Student: Which surface of this Rummeliibacillus adhesin does the binder, an 85-residue miniprotein, cover?

The target sequence is: MKMTEQASEFFKKEMEENNYDTIRFYNLAGCCHPTLTAEFEPAEPGDKIEIVEGIQIAIEQAVVDDLKDITIGIDQSKDEVELILDGYIIPEACNCEEHEH

The starting binder is: SLARELRRRGGMGFFFVRMEPKALERYINSYFYILRRMRLSEEERRLVEEARREWERLRRRGRPPSREELLDVFYILAYVIKRNQ

The predicted pose of the binder on its target:
């Protein structure tokens, strides 16, 4: 896995300012399919550890294959920083039974 | 906003893959469905209720919600799911 220069600079700055060690990539539960998520938090047992641009990355086993050949970027154009994952295909959300009519 | 306060309380923000508003709406519905099946604390129930009120307000307004407005709802629900998965 790789990072864009913009992503690397953003993560290094945030980690230094806040004393974070690790970025963890994991699946957040979903109705039909999960949401790929990143967060500044410690690795968990069983995570794959990679060093990318000098940054410690922890990867939940469930997403290791999804991220294998991905370049991690960010979009900082808004208040919310969002991931741009070149080569990652976002699963389509399905219809859940809790729809309002 | 409540979403910003939640991110501050967690010490950092979540980073999600950039999604179109239509996809965000589908995920919001999916998240409400999942959360009904989780055992939530009183605090967590309040957060979900706040998100539901905002979601209903956005839907009633007569114009499509912006990505930013949808993200505010989305982040609250994602936060509660993370604490309970």
């Amino acid at each position: 896995m790789k990072m864009t220069e913009q992503a690397s600079e953003f993560f290094k700055k945030e980690m230094e300012e806040n004393n974070y060690d690790t970025i963890r990539f994991y699946n957040l539960a979903g109705c039909c399919h999960p949401t790929l998520t990143a967060e500044f938090e410690p690795a968990e047992p069983g995570d794959k550890i990679e060093i990318v641009e000098g940054i410690q990355i922890a990867i939940e086993q469930a997403v290791v294959d999804d991220l294998k050949d991905i370049t991690i970027g960010i979009d900082q154009s808004k208040d919310e920083v969002e991931l741009i994952l070149d080569g990652y295909i976002i699963p389509e959300a399905c219809n859940c039974e809790e729809h309002e009519h | 906003s409540l979403a910003r306060e939640l991110r501050r309380r967690g010490g950092m923000g979540f980073f999600f893959v950039r999604m179109e508003p239509k996809a965000l709406e589908r995920y919001i519905n999916s998240y409400f469905y999942i959360l009904r099946r989780m055992r939530l604390s009183e605090e967590e129930r309040r957060l979900v209720e706040e998100a539901r009120r905002e979601w209903e307000r956005l839907r009633r307004r007569g114009r499509p919600p912006s990505r930013e407005e949808l993200l505010d709802v989305f982040y609250i629900l994602a936060y509660v799911i993370k604490r309970n998965q």

Tutor: A binder loop runs along the target strands bearing A38 and L83, near the helix carrying F10 and F11. Binder helices cover the target's L28 to C31 stretch and approach its acidic residues around E80. Every structure and binding effect here comes from computation rather than measurement.

Student: What does the first trial, F16M/R37Q/R59Q, do to the starting design?

Tutor: Predicted affinity is about unchanged. In the binder loop, methionine keeps phenylalanine's contacts with target T35 and T37 and its backbone hydrogen bond to L83. Binder position 37 has no steady partner either way, while R59Q gives up a salt bridge to target E100. The start remains the running best.

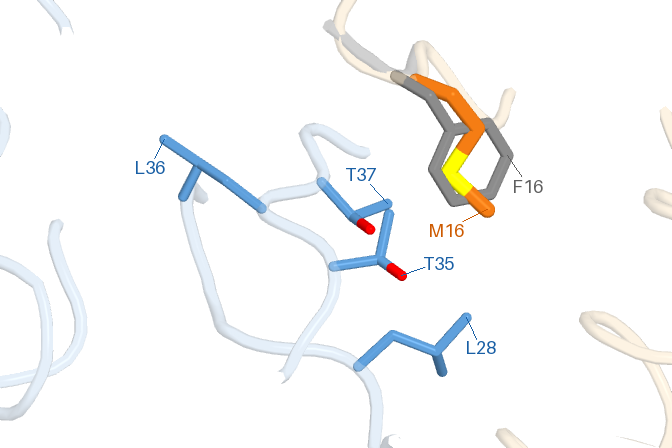
F16M is shown with the old side chain in gray, the new one in orange, and target L28, T35, L36 and T37 in blue. Only one of the repeated predictions is pictured each time, with dashes for its possible hydrogen bonds; some don't hold up in repeat predictions, and the text doesn't count them.

Student: What about F14A, in the same loop?

Tutor: It is computed to be roughly neutral and is not kept. Alanine still touches target E39 but no longer reaches T37, which suggests that the ring adds little in this design.

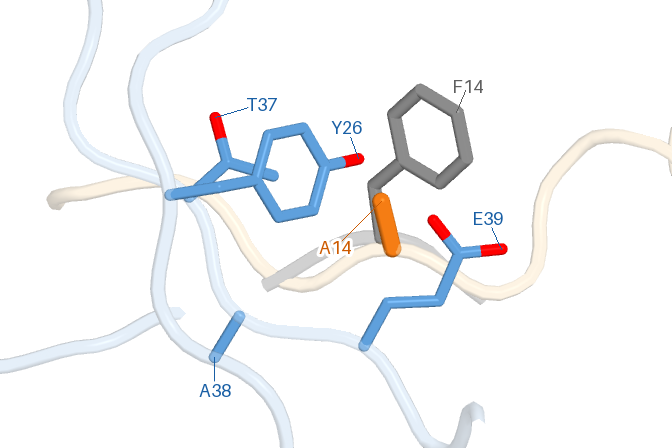
F14A is shown beside target T37, A38 and E39.

Student: And M12S/F15A/S30F/I81F?

Tutor: That set is expected to reduce affinity, and the binder cannot be placed reliably. Binder F15 normally sits among target F10, F11, A38, F40, V81 and L83. Alanine would leave this hydrophobic pocket largely empty, a plausible cause, although three other substitutions come with it.

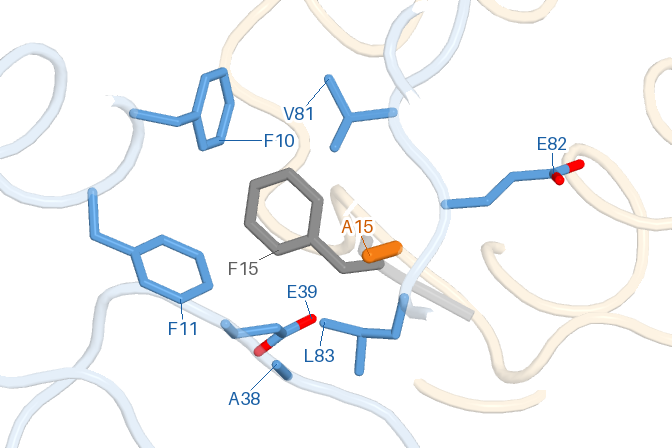
F15A is shown among target F10, F11, A38, V81 and L83.

Student: How does R37A fare alone?

Tutor: No real change in affinity is expected. Neither arginine nor alanine at this helix 2 position makes a lasting contact with the target, so the starting design stays.

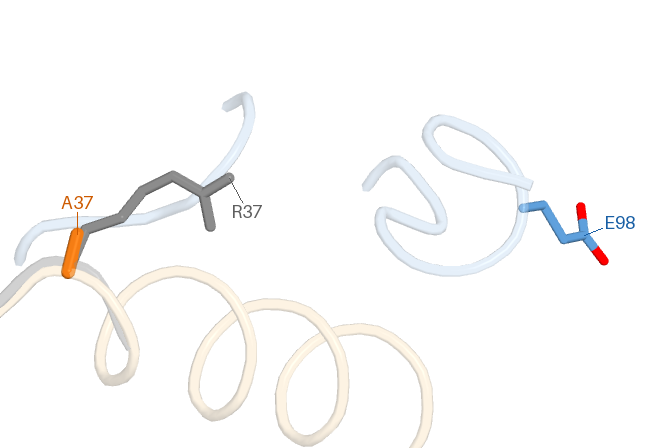
R37A is shown with target E98.

Student: What happens with M12R/G13K/S30D?

Tutor: It is computed to be favorable and becomes the running best. The contacts do not readily explain why. Binder M12 lies against target Y20, E39, F40 and E41, whereas arginine only grazes F40. Lysine 13 makes glancing contacts, and S30D loses a hydrogen bond to the backbone of target C31. Added positive charge in the loop may suit this acidic target, but no substitution is isolated.

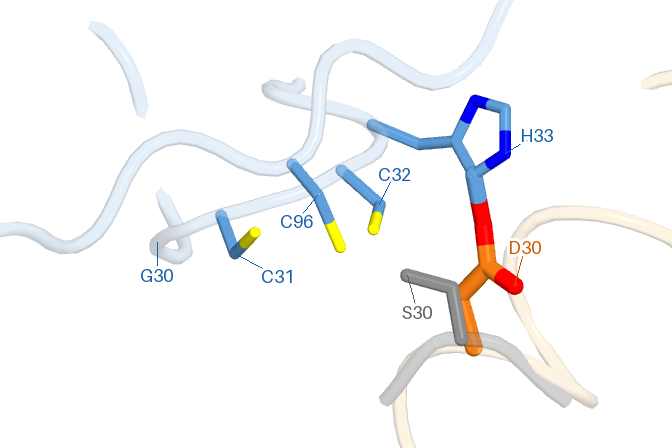
S30D is shown near target G30, C31, C32 and H33.

Student: Building on that, what does F14Q/F15L/Y27D/D30S do?

Tutor: It is expected to reduce affinity. Leucine 15 keeps the backbone hydrogen bond to target A38 but loses touch with F10 and V81, so it may underfill the pocket. Glutamine 14 loses target E39, and Y27D trades a hydrogen bond to the target's P34 backbone for one to T35. Serine 30 regains its bond to target C31 without rescuing the set.

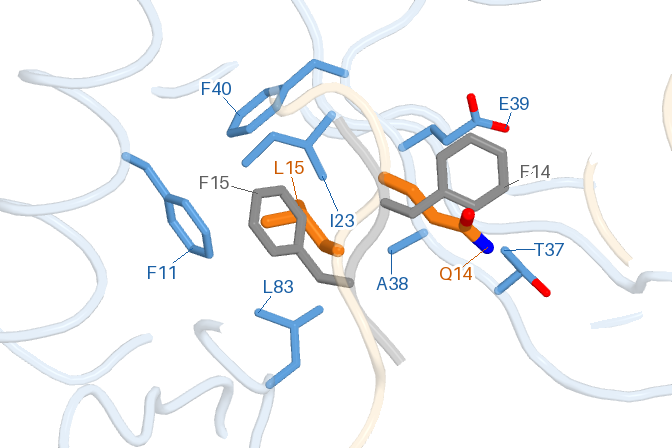
F15L and F14Q are shown with target F11, T37, A38, F40 and L83.

Student: And F15R/E68D/A78V?

Tutor: This is computed to be strongly unfavorable, with no dependable binding arrangement to inspect. Burying charged arginine in the hydrophobic pocket would probably be costly, though the helix 4 substitutions, near target K78 and L28, could contribute.

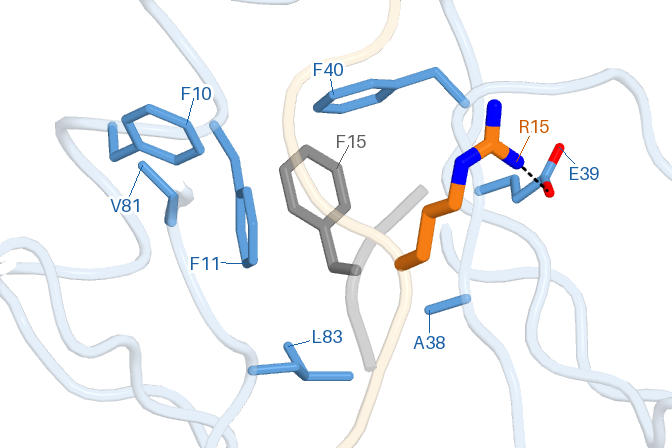
F15R is shown among target F10, F11, F40, V81 and L83.

Student: What does F14P do by itself?

Tutor: Proline is expected to reduce affinity here. It retains contact with target E39 and loses T37. Alanine loses the same contact harmlessly in the starting design, so the cause may instead be proline's backbone constraint or the changed neighboring residues.

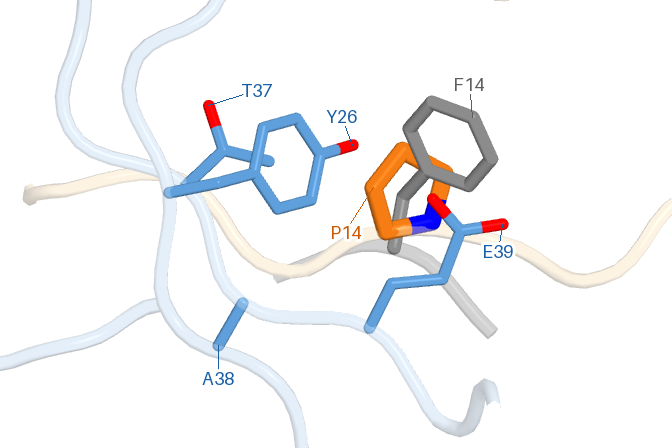
F14P is shown beside target T37, A38 and E39.

Student: And F16M by itself?

Tutor: It is computed to be unfavorable. Methionine preserves the contact with target T37 and the backbone bond to L83, and even adds L28 and T35. The contacts leave this result unexplained: touching more residues need not mean a better fit.

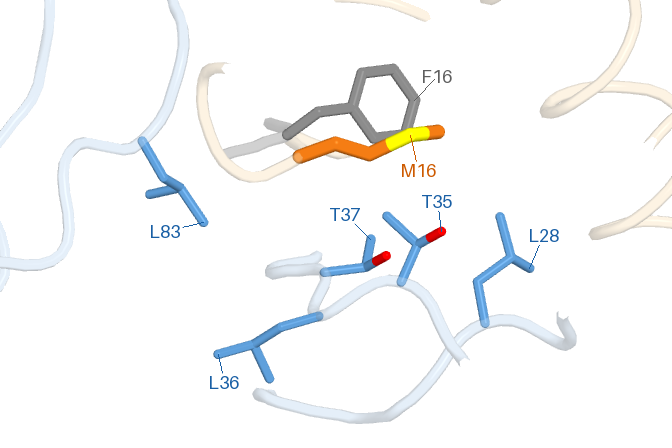
F16M is shown with target L28, T35, T37 and L83.

Student: How about K13W/F14W/F16Y/Y31F?

Tutor: These are expected to reduce affinity sharply. The loop appears to slip along the target: tryptophan 14 bonds to the backbone of target A38 and enters the pocket, while tyrosine 16 pairs with target L36 instead of L83. Binder R18 also loses its backbone bond to L83, and Y31F removes the hydroxyl that bonds to target T35. The shifted pairing may account for the loss.

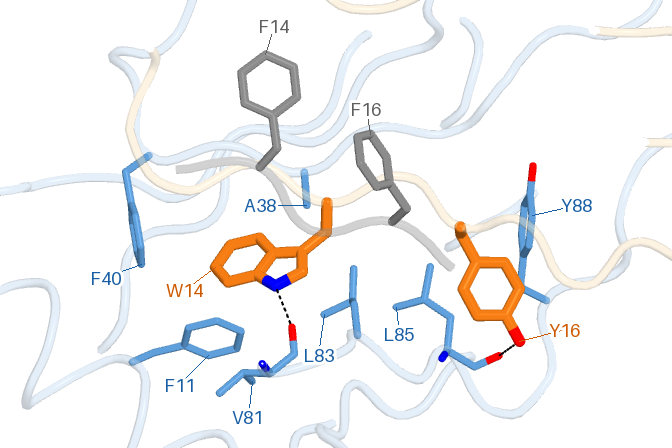
F16Y and F14W are shown with target A38, F40, L83, L85 and Y88.

Student: What comes of F15H/Y27H/I81E?

Tutor: The computed effect is strongly unfavorable, and the binder's position becomes uncertain. Histidine brings polarity to the pocket residue, and glutamate puts charge where binder I81 meets target L28. Either could hurt, as could replacing binder Y27, which bonds to the backbone of target P34.

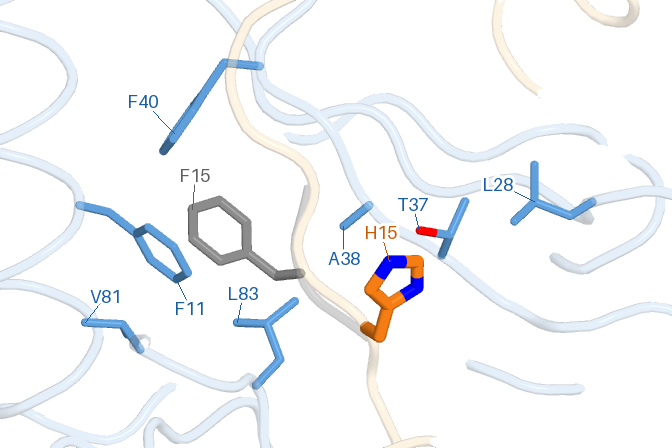
F15H is shown among target F11, A38, F40, V81 and L83.

Student: And I81W alone?

Tutor: It is expected to reduce affinity. Tryptophan stays against target L28 and adds a hydrogen bond to the A29 backbone, but binder Y31 loses its hold on target L28 and T35. The larger ring may crowd its neighbor.

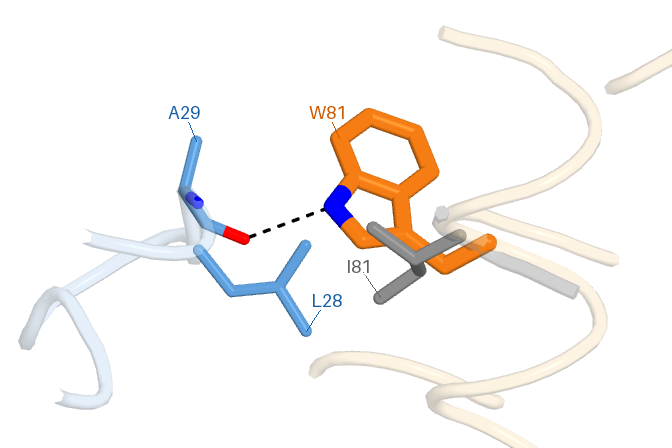
I81W is shown beside target L28 and A29.

Student: What about F14W/I34F/A78N/I81Q?

Tutor: Together they are computed to be unfavorable. Tryptophan 14 keeps target T37 and E39, phenylalanine 34 settles against G30 and C31, and glutamine 81 bonds to the A29 backbone. However, binder Y31 loses target L28, and binder K82 loses its packing against target Y26. Polar residues at binder positions 78 and 81 may suit the greasy L28 poorly.

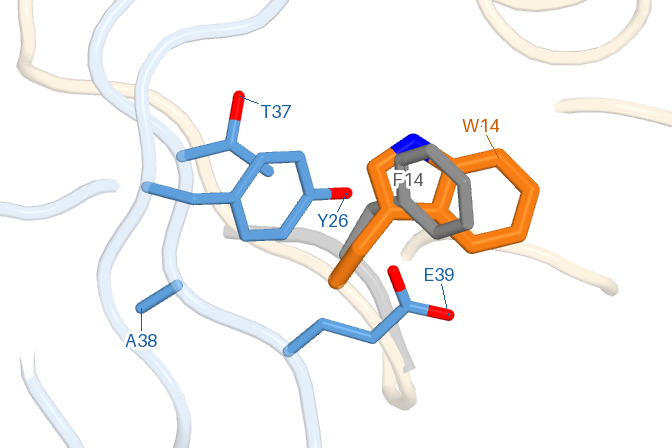
F14W is shown with target Y26, T37, A38 and E39.

Student: How does F14P/F16Y/V17P/Y31R turn out?

Tutor: It is expected to enhance affinity, and all four enter the running best. Arginine 31 keeps tyrosine's hydrogen bond to target T35, adds bonds to the L28 and A29 backbone, and touches G30. Its several donor groups suit exposed backbone carbonyls. Tyrosine 16 preserves the old contacts, while proline 17 keeps target L85 and I90, exchanging L36 and Y88 for T35. Binder K13 also gains a salt bridge to target E80.

The prolines may stiffen the loop helpfully, but credit cannot be assigned. F14P, computed to be unfavorable alone, is either outweighed or better suited to these neighbors.

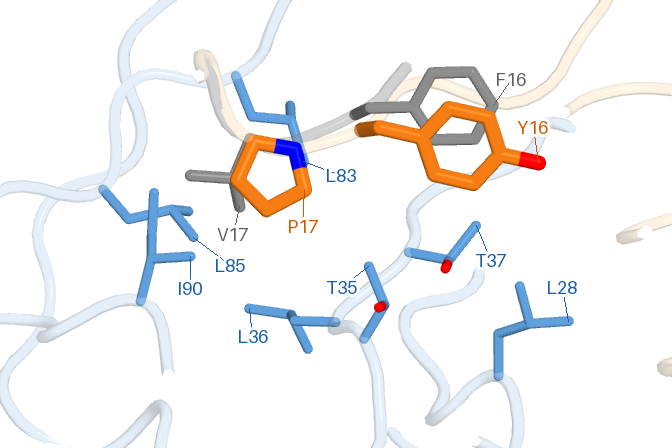
V17P and F16Y are shown with target T35, T37, L83, L85 and I90.

Student: What does L47Y do to that design?

Tutor: It is computed to be favorable and is carried forward. Neither side chain at this helix 3 position steadily touches the target, so the contacts offer no explanation. An effect on the binder's own fold is possible.

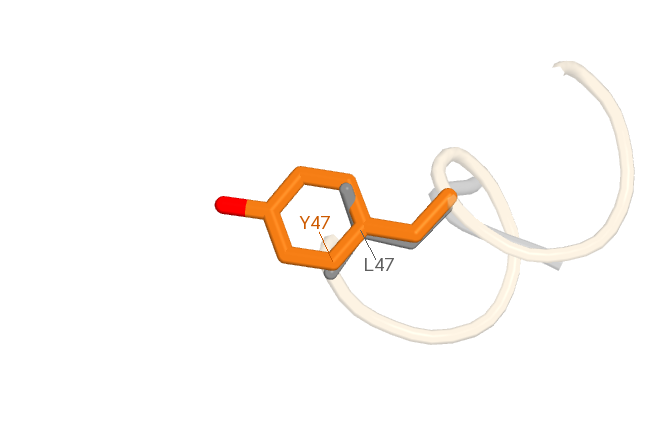
L47Y is shown with no target residue close enough to draw.

Student: And R12M/P14F/Y16F, which restores three starting residues?

Tutor: Restoring them is expected to reduce affinity. In the running best, binder R12 now forms a salt bridge with target E14 and rests against Y20 and F40, whereas methionine merely brushes E39. Binder K13 loses its bridge to target E80 too. Those losses may outweigh phenylalanine 14 regaining target T37, while position 16 keeps its contacts.

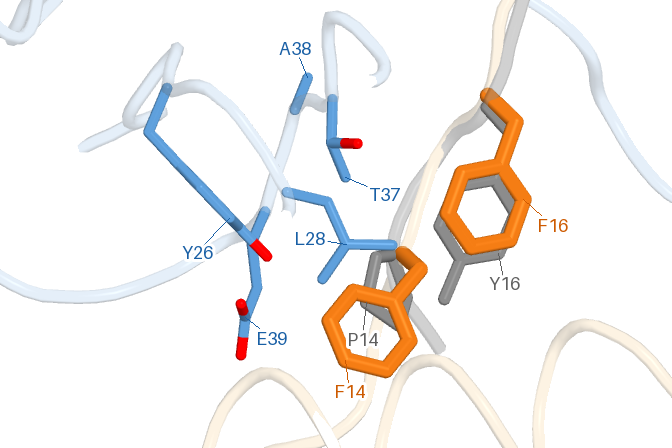
Y16F and P14F are shown with target L28, T37, A38 and E39.

Student: What is the effect of R31W/F32H/R36W/L71F?

Tutor: It is computed to be highly unfavorable. Tryptophan 31 touches target L28 and still bonds to A29, but lacks arginine's hydrogen bonds to L28 and T35. R36W removes a salt bridge to target E97, L71F loses target E82, and position 32 has no steady contact either way. The missing polar links are a plausible cause.

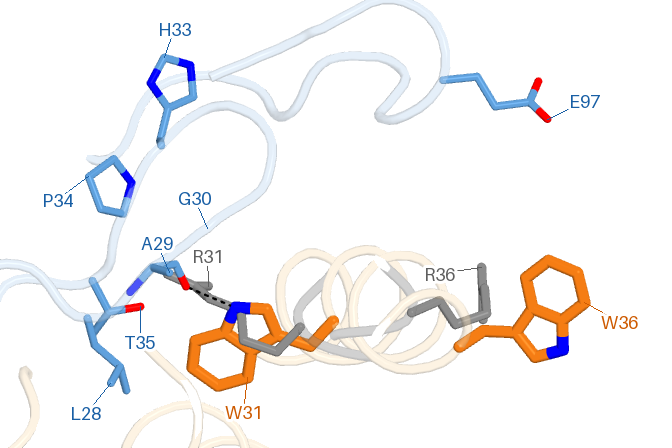
R31W and R36W are shown with target L28, A29, G30, T35 and E97.

Student: And R12Y/F15L/D30L/R67S?

Tutor: This combination is expected to reduce affinity greatly. Leucine 15 again reaches less of the pocket, this time missing target F10 and F40. R12Y and R67S remove salt bridges to target E14 and E82, and D30L loses the hydrogen bond that aspartate now makes to the target's C31 backbone. Any of these could contribute.

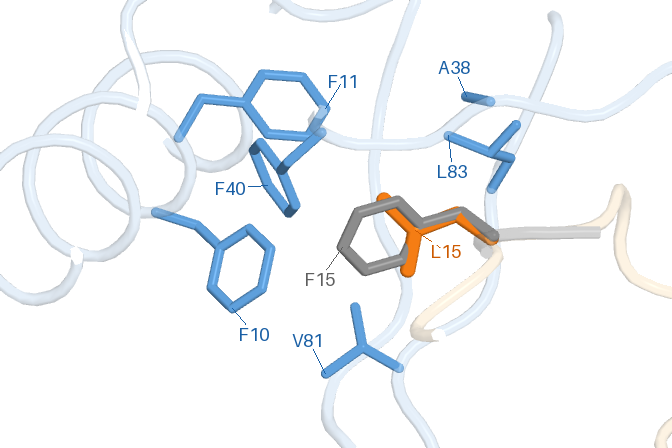
F15L is shown among target F10, F11, A38, F40, V81 and L83.

Student: Which design is best overall?

Tutor: The one carrying M12R/G13K/S30D, F14P/F16Y/V17P/Y31R and L47Y. Together these are expected to enhance affinity greatly over the start, and the interface is predicted with confidence.

Its sequence is: SLARELRRRGGRKPFYPRMEPKALERYINDRFYILRRMRLSEEERRYVEEARREWERLRRRGRPPSREELLDVFYILAYVIKRNQ

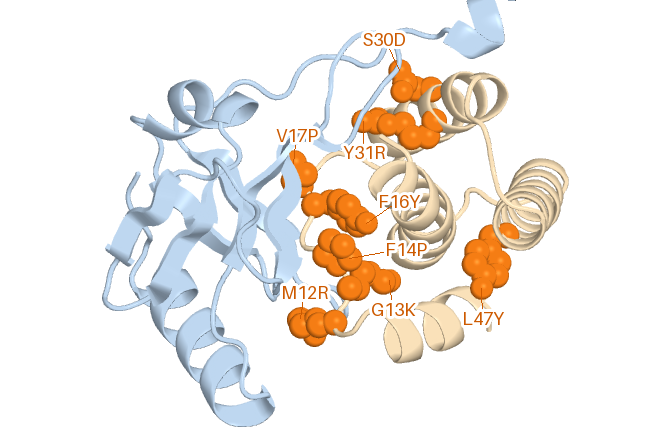
The whole final complex is shown with the target in pale blue, the binder in pale orange, and side chains that differ from the start as orange spheres.

Student: So what does this target want from a binder?

Tutor: The predictions favor a loop whose backbone pairs with target A38 and L83, with binder F15 filling the hydrophobic pocket. Every trial replacing that phenylalanine fares worse, although none changes it alone. Beside it, they favor an aromatic residue at 16 and accept prolines at 14 and 17 in combination with Y16 and R31.

Around that core, the favored design meets acidic residues with positive ones: binder R12, K13, R18, R36 and R67 pair with target E14, E80, D75, E97 and E82, respectively, and binder K82 with E39 and E41. Near target L28, it offers hydrogen bond donors from R31 and a moderately sized hydrophobic residue, I81. Away from the interface, tyrosine is preferred to leucine at 47.

The predictions argue against smaller or polar residues at 15, crowding the loop with bulky rings, tryptophan at 81, and combinations that make position 81 polar or strip away the arginines at 12, 31, 36 and 67.